Designing a nanobody against a Bacillus YopX domain

How can a binder cover oily side chains without stranding the charged and polar groups mixed in among them? That is the chemical problem posed by the strands and loops of this site on a YopX domain-containing protein from Bacillus. All structures and binding effects described here come from calculation, not experiment.

The target sequence is: MIKFNYFDEESNRMVSWSELCSNENFEIRAFEDGLFLFDMSRRDECGYEYEMKGTFYLFSGKKDMHNREIYDGHLMHVKGHSVPFIVTLQEGSFMLEAKDNTLSMALSPYQSDEIEIAGDIYQLV

The starting nanobody (VHH), which the calculation cannot place reliably on the target, is: DVQLQESGGGLVQAGGSLRLSCAASGSISDFLNKGWWRQAPGKEREFVARIVYRDRIFLADSVKGRFTISIDSAENTLALQMNRLKPEDTAVYYCFASDEGTYWGQGTQVTVSS

Modelled complex:
């Protein structure tokens, strides 16, 4: 299943897939160079449709021990490891990269009861 | 516990430049979020700039085009280059770094005279 979250730079907020789908003002457009998110309730300073600034984070297809969906950019606690890991998408594969750069592992072998979402890379003050 | 120490503040005339530095007791690059907030007298703290994860940079609109945030890996410092300073930039500037918790420096005074 292809779905994603969107980090909105202006509001400094992660917009869930559910909100992207349910907000009638959000429109995702595909161009040759990628996907872009527009807010159809707004116009830019030139009067054009408002292109939001942000980043899409792909769903990994996996869930954590609380049945929460794991996305690219999530911070994870992994059983057997004291250091947290970051979910990254590298050359078509979801990886767990230790925050201290000591280890990189594939996400796919882990069972849900071995991994827990602890936040994301945008954890704020 | 992580300790953060700002330096580089001072008095400067409008249009001038300052470079703030933030030294960390641990590796500054290892924090998911690191950056700067500022507080002018009698006002609430205001976001200035941050680096998220490896190299994602966010700047407040009021400082875009004038301020640059960077990490000096060799010195293990977070830097804020402030150009074309205005009296409105007068504030105490605080370095922060965060993961699951947030650490703040003690602040450095920047004063911009007209």
């Amino acid at each position: 299943m292809i779905k994603f979250n969107y980090f909105d730079e202006e509001s400094n907020r992660m917009v869930s897939w559910s909100e992207l789908c349910s907000n009638e003002n959000f429109e995702i457009r595909a161009f040759e160079d990628g996907l872009f998110l527009f807010d159809m309730s707004r116009r830019d300073e030139c009067g054009y449709e408002y292109e939001m600034k942000g980043t899409f984070y792909l769903f990994s297809g996996k869930k954590d021990m609380h049945n929460r969906e794991i996305y690219d950019g999530h911070l994870m606690h992994v059983k057997g490891h004291s250091v947290p890991f970051i979910v990254t998408l590298q050359e078509g594969s979801f990886m767990l990269e230790a925050k201290d750069n000591t280890l990189s592992m594939a996400l796919s072998p882990y069972q849900s009861d071995e991994i827990e979402i602890a936040g994301d890379i945008y954890q704020l003050v | 516990d992580v300790q953060l120490q700002e330096s580089g503040g001072g008095l400067v005339q409008a249009g001038g430049s300052l470079r703030l530095s933030c030294a960390a007791s641990g590796s500054i690059s290892d924090f998911l979020n690191k950056g700067w907030w500022r507080q002018a007298p009698g006002k609430e703290r205001e976001f200035v700039a941050r680096i998220v994860y490896r190299d994602r940079i966010f700047l407040a609109d009021s400082v875009k085009g004038r301020f640059t945030i960077s990490i000096d890996s060799a010195e293990n410092t977070l830097a804020l280059q402030m150009n074309r300073l205005k009296p409105e930039d007068t504030a105490v500037y605080y370095c922060f770094a965060s993961d699951e918790g947030t650490y703040w420096g003690q602040g450095t005074q920047v004063t911009v005279s007209s």

Numbering runs sequentially along each chain and follows no antibody scheme. Every replacement is in the binder, and the residues it contacts are the target's. Each mutant is made from, and compared with, the parent sequence, meaning the best design so far.

What does L32I/R50T/Y53R/R54S do? It alters one residue in CDR1 and three in CDR2, none with known contacts. Predicted binding is weaker. The mutant has no reliable placement either, so contacts cannot explain the difference.

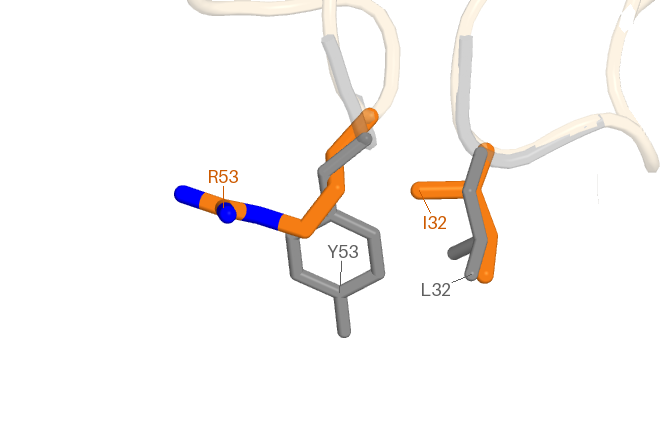
Y53R and L32I, with the old binder laid onto the new pose and no target residue close enough to draw; close-ups show old side chains in gray, new ones in orange and target residues in blue. Here and below, any dashes link polar atoms that lie close in one sampled model; the text follows the consensus of the predictions, so the two can differ.

What if R56G removes a side chain from CDR2? The arginine has no established partner. Predicted binding is essentially unchanged, and the binder's position remains uncertain. The starting sequence stays as parent.

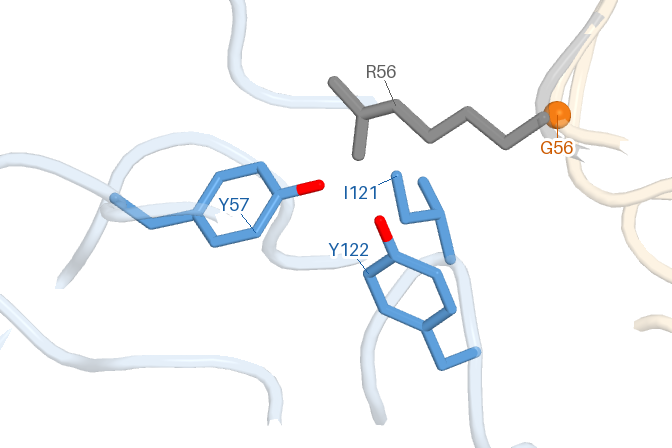
R56G with target Y57, I121 and Y122.

How does F58M/S98A fare? Neither F58 in CDR2 nor S98 in CDR3 has a dependable contact. The pair is predicted to boost binding greatly and becomes the parent sequence. A definite pose emerges, with M58 against target F7, E9 and Y122, while A98 makes no lasting contact. Flexible methionine may fit between the aromatic rings better than rigid phenylalanine, but neither replacement is tested alone.

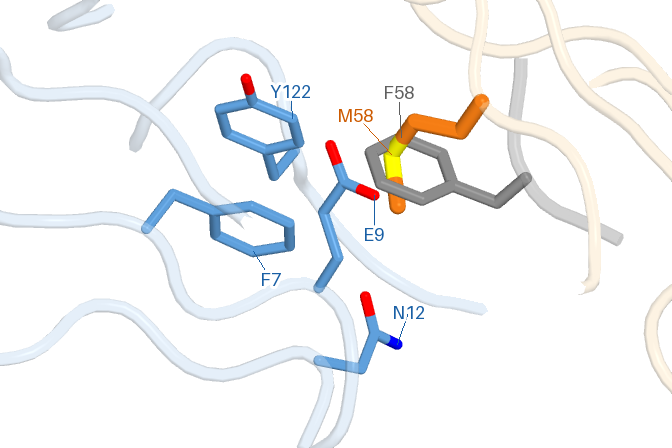
F58M with target F7, E9, N12 and Y122.

What follows from L32V/R54G/R56E/M58V? In the parent, L32 rests against target L75, I86, K99 and Q123. R54 forms a salt bridge with E97 and a hydrogen bond with N101, R56 hydrogen-bonds to T55, and M58 meets F7, E9 and Y122. The calculation strongly disfavors this mutant, and the pose becomes uncertain. Shortening two nonpolar side chains while removing two positive charges probably gives up too much of the interface.

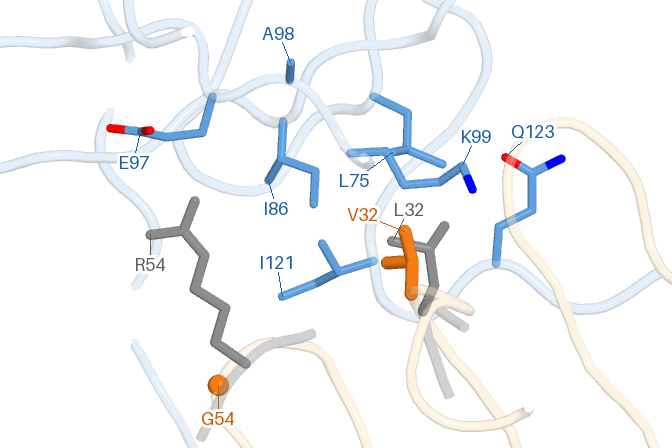
L32V and R54G with target L75, I86, E97, A98, K99, I121 and Q123.

What is the effect of V52R alone? This CDR2 valine lies against target I121 and Y122. The mutant is predicted to bind far worse and cannot be placed with confidence. A long, charged side chain probably suits this nonpolar patch poorly.

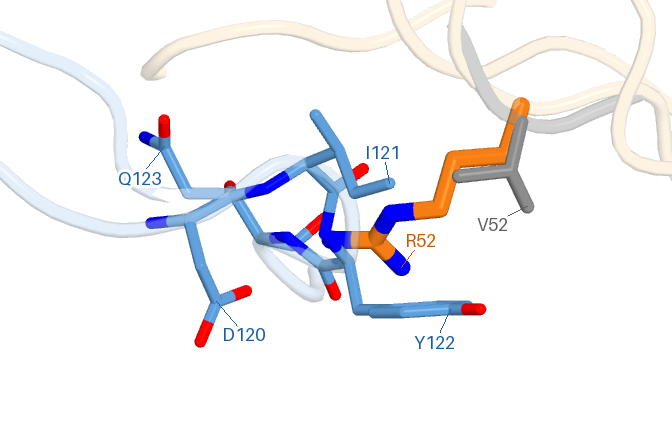
V52R laid onto the earlier design's pose, with target D120, I121, Y122 and Q123.

How about L32F/V52M/M58I/D99E? L32 touches the target patch around L75 and I86, V52 touches I121 and Y122, and M58 touches F7, E9 and Y122. Binder D99, in CDR3, forms a salt bridge with target K99. Predicted binding is much weaker, with no dependable pose. Each replacement keeps its chemical class, which suggests that size and shape matter too, though no single one can be blamed.

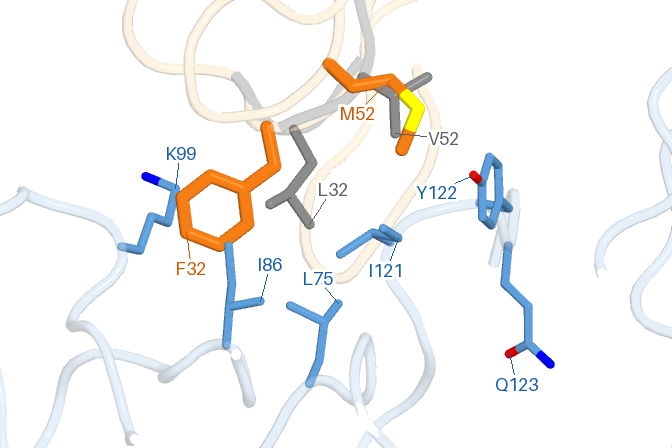
L32F and V52M with target L75, I86, K99, I121, Y122 and Q123.

What happens with N33V in CDR1? The asparagine hydrogen-bonds to the backbone of target I121. The calculation favors the mutant, which becomes the parent sequence. V33 now sits against target L124. Elsewhere, binder F47 meets N12, K64 forms a salt bridge with E9 and E100 hydrogen-bonds to H77, while M58 leaves E9. The nonpolar contact and the accompanying adjustments seem worth more than the lost hydrogen bond.

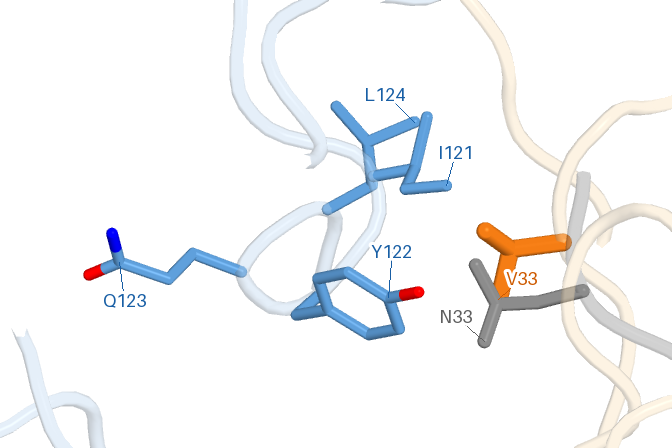
N33V with target I121, Y122, Q123 and L124.

What comes of R50N/A98V/E100S/T102F? R50 hydrogen-bonds to target N12. In CDR3, A98 grazes L124 and V125, E100 lies against H77 and hydrogen-bonds to it, and T102 touches V125. The combination is predicted to diminish binding sharply, and no clear pose survives. The shorter polar residues may fall short of their partners, and the bulkier ones may crowd the end of the target chain.

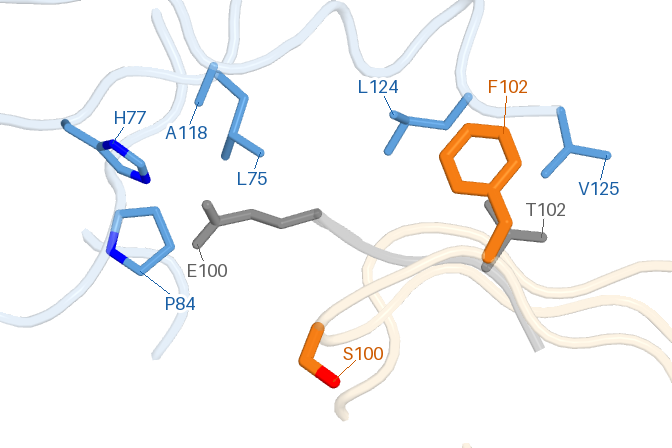
T102F and E100S laid onto the earlier design's pose, with target L75, H77, P84, A118, L124 and V125.

What does R50F/Y53N do to the interface? R50 bonds to target N12, while Y53 covers I86 and I121 and hydrogen-bonds to E97. The mutant is predicted to bind much worse. The pose shifts: F50 meets target I121 and Y122, and N53 touches K99 and hydrogen-bonds to N101 and the A98 backbone. Binder L32 loses L75, and V52 trades Y122 for I86. The new contacts apparently fail to repay the loss of the old arrangement.

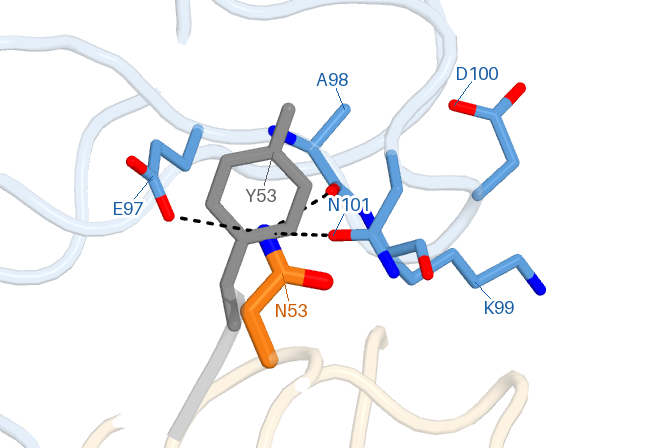
Y53N, with the old binder laid onto the new pose, beside target E97, A98, K99, D100 and N101.

And D30S/Y53W/R56K/G101L? D30 in CDR1 only brushes target K99, Y53 contacts I86, I121 and E97, and R56 hydrogen-bonds to T55 and Y57. G101 in CDR3 has no regular partner. Predicted binding is stronger, and all four replacements enter the parent sequence. W53 spreads over target I86, T88, E97, K99 and I121 and hydrogen-bonds to the K99 backbone. S30 bonds to K99 through its own backbone, K56 keeps the Y57 bond and leans on Y122, and L101 makes no lasting contact. Binder D99 fits less closely against K99. The broad tryptophan ring is a plausible source of the gain, but its share is not isolated.

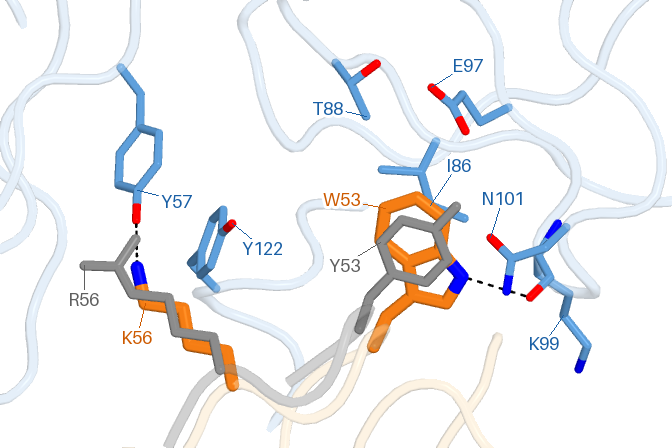
Y53W and R56K with target Y57, I86, T88, E97, K99, N101 and Y122.

Where does L32F/W53L/K56R/M58Y lead? L32 now touches target L75, I86, K99 and L124, W53 spans the patch around I86 and E97, K56 contacts Y57 and Y122, and M58 touches F7. This mutant is heavily disfavored by the calculation. In a shifted pose, F32 gains neighbors including target P84, F85 and I121, but L53 keeps only I86 and E97. R56 skims T88 and L89, Y58 moves to T55 and Y57, and V33 loses L124. Redistributing the bulk seems to pull the binder out of register.

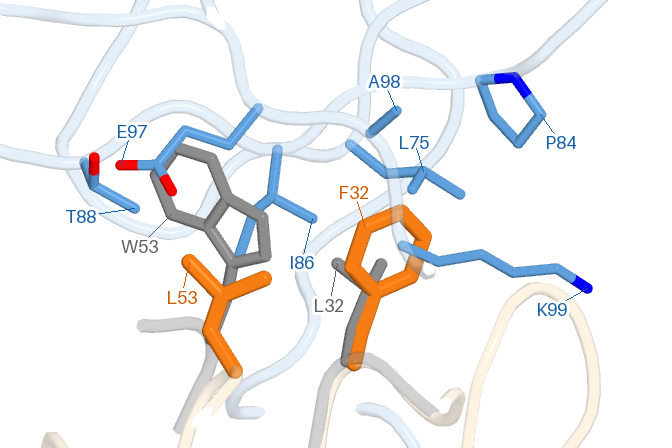
L32F and W53L, with the old binder laid onto the new pose, beside target L75, P84, I86, T88, E97, A98 and K99.

What if R50A/M58R moves an arginine along CDR2? R50 bonds to target N12, and M58 rests on F7. Predicted binding is weaker. A50 scarcely reaches target L124, while R58 lies against F7 and Y122 and hydrogen-bonds to Y57. K56 loses its own Y57 bond, and V52 leaves Y122. Binder D61 is no longer close to the like-charged E10, but the gains apparently do not cover the losses.

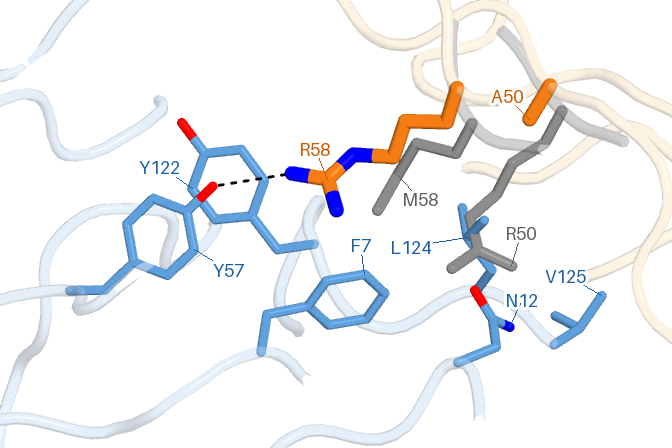
M58R and R50A with target F7, N12, Y57, Y122, L124 and V125.

What does the reversal V33N do in this parent? The valine touches target L124. Restoring asparagine is predicted to diminish binding greatly. N33 hydrogen-bonds to the backbone of I121 and Y122 and touches Y122, but L32 loses L124, W53 its bond to K99 and R54 its bond to N101. Valine is thus preferred in both backgrounds, perhaps because it seats the neighboring residues better.

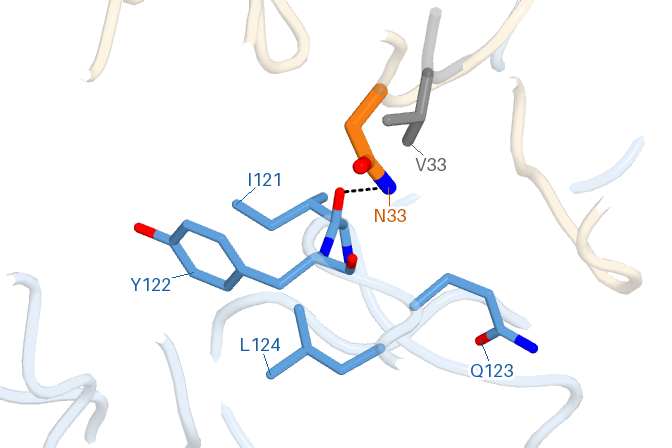
V33N with target I121, Y122, Q123 and L124.

What about R50A on its own? It removes the side chain that hydrogen-bonds to target N12. The mutant is predicted to bind far worse. A50, W37 and F47 gather against target L124, while L32 trades L124 for I121 and V52 loses Y122. The long polar arginine probably helps hold the interface in place. Since the loss is milder in R50A/M58R, R58 appears to compensate in part.

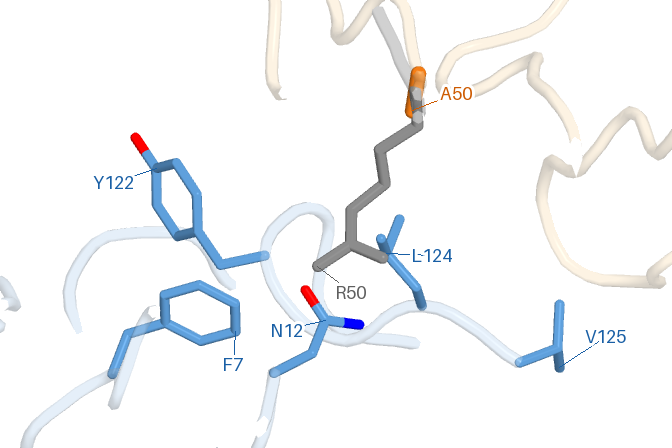
R50A with target F7, N12, Y122, L124 and V125.

How does the calculation judge L32D/R50S/W53Y/E100L? L32 and W53 cover the target surface around I86 and K99, R50 bonds to N12, and E100 contacts H77 and A118. It strongly disfavors the mutant and finds no trustworthy pose. Burying aspartate among nonpolar residues is likely costly, as is giving up the bonds to N12 and H77.

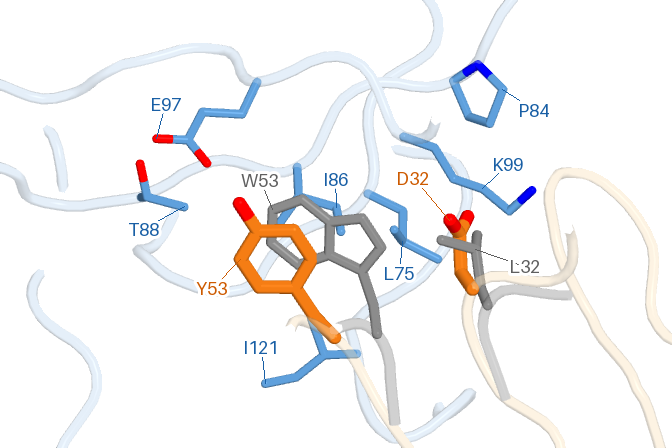
W53Y and L32D with target L75, P84, I86, T88, E97, K99 and I121.

What results from R54I/K56S/F96Y/T102S? R54 pairs with target E97 and N101, K56 contacts Y57 and Y122, and F96 and T102 in CDR3 both touch V125. Predicted binding is far weaker, and the placement is unreliable. Isoleucine cannot form the salt bridge, serine lacks lysine's reach, and tyrosine adds a hydroxyl near a nonpolar contact. Any of these could contribute.

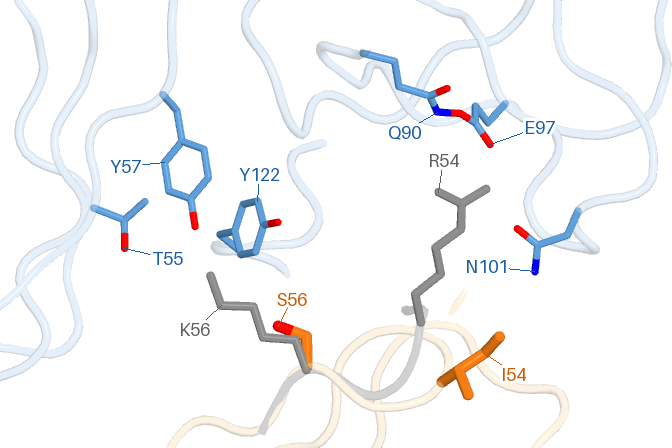
K56S and R54I laid onto the earlier design's pose, with target T55, Y57, Q90, E97, N101 and Y122.

What does T102S do by itself? The threonine rests against target V125. Predicted binding stays about the same, and the parent is kept. Serine only grazes V125, so the lost methyl group seems to matter little. This points to the other three replacements as the main trouble in the previous mutant.

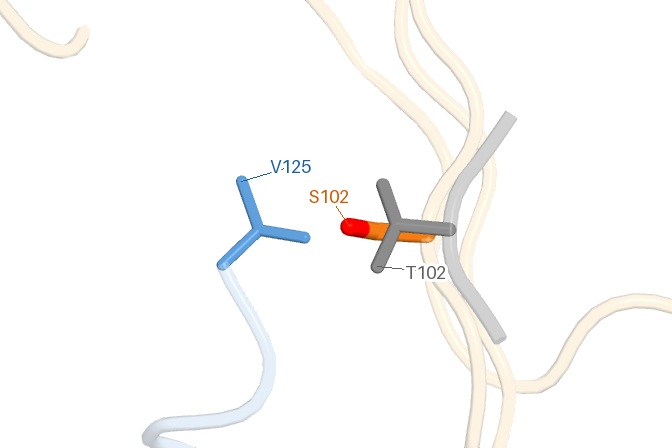
T102S with target V125.

How does S30D/R50W/W53V/T102V behave? The S30 backbone bonds to target K99, R50 bonds to N12, W53 spans the patch around I86 and E97, and T102 touches V125. The set is predicted to diminish binding severely, leaving no secure pose. Valine cannot cover what the tryptophan covers, and the R50 arginine is gone, either of which might account for the result.

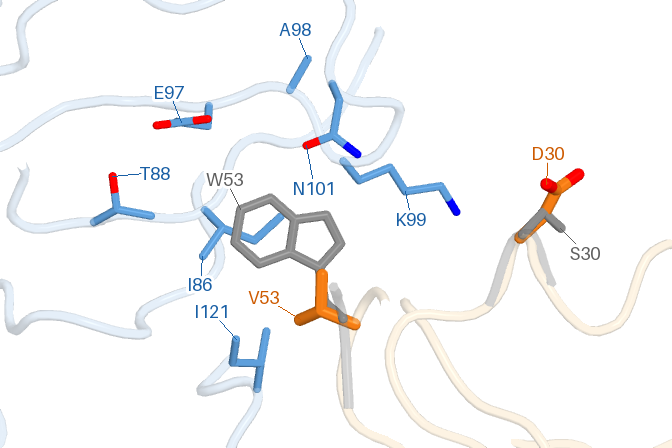
W53V and S30D laid onto the earlier design's pose, with target I86, T88, E97, A98, K99, N101 and I121.

What is the effect of K56R/M58V? K56 hydrogen-bonds to target Y57 and leans on Y122, and M58 touches F7. The mutant is predicted to bind worse. R56 preserves both of lysine's contacts, whereas V58 hardly reaches F7. The shorter side chain at 58 is the likelier cause, though the two are not separated.

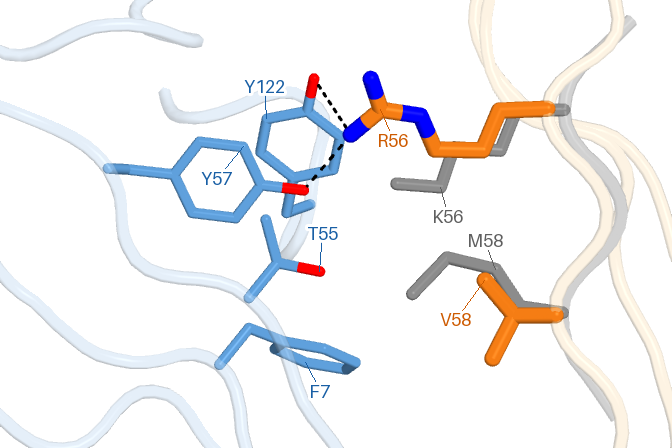
K56R and M58V with target F7, T55, Y57 and Y122.

Which design is best overall? It carries D30S/N33V/Y53W/R56K/F58M/S98A/G101L, has a confidently modelled interface and is predicted to bind far better than the start.

Its sequence is: DVQLQESGGGLVQAGGSLRLSCAASGSISSFLVKGWWRQAPGKEREFVARIVWRDKIMLADSVKGRFTISIDSAENTLALQMNRLKPEDTAVYYCFAADELTYWGQGTQVTVSS

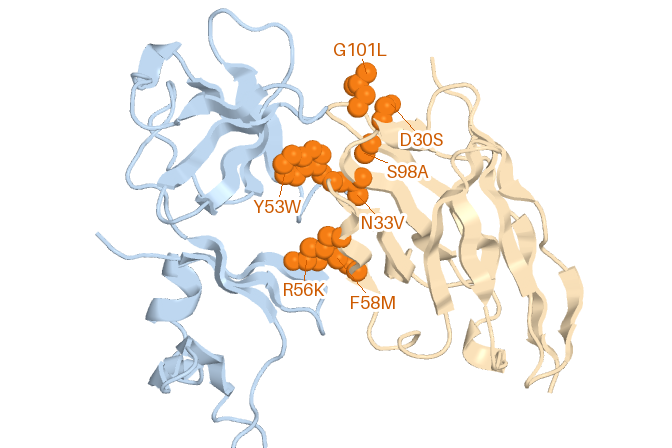
The final complex, with the target pale blue, the binder pale orange and side chains that differ from the start as orange spheres.

So what does this target want from a binder? The predictions favor nonpolar side chains of well-matched size: leucine at 32 against target L75 and I86, valine at 33 against L124, valine at 52 against I121 and Y122, tryptophan at 53 across the patch around I86 and E97, and methionine at 58 reaching F7. They also favor long polar partners: R50 for target N12, R54 for E97 and N101, K56 for Y57, D99 for K99 and E100 for H77. Binder W37, F96, T102 and W104 surround target V125, with serine tolerated at 102.

The evidence is firmest at 33, 50 and 52, where single replacements test the choice. The other preferences rest on combined replacements and modelled contacts. The predictions argue against asparagine at 33, arginine at 52 and cutting R50 back to alanine, and less directly against shrinking 53 or 58, putting phenylalanine or aspartate at 32, and removing the charge at 54.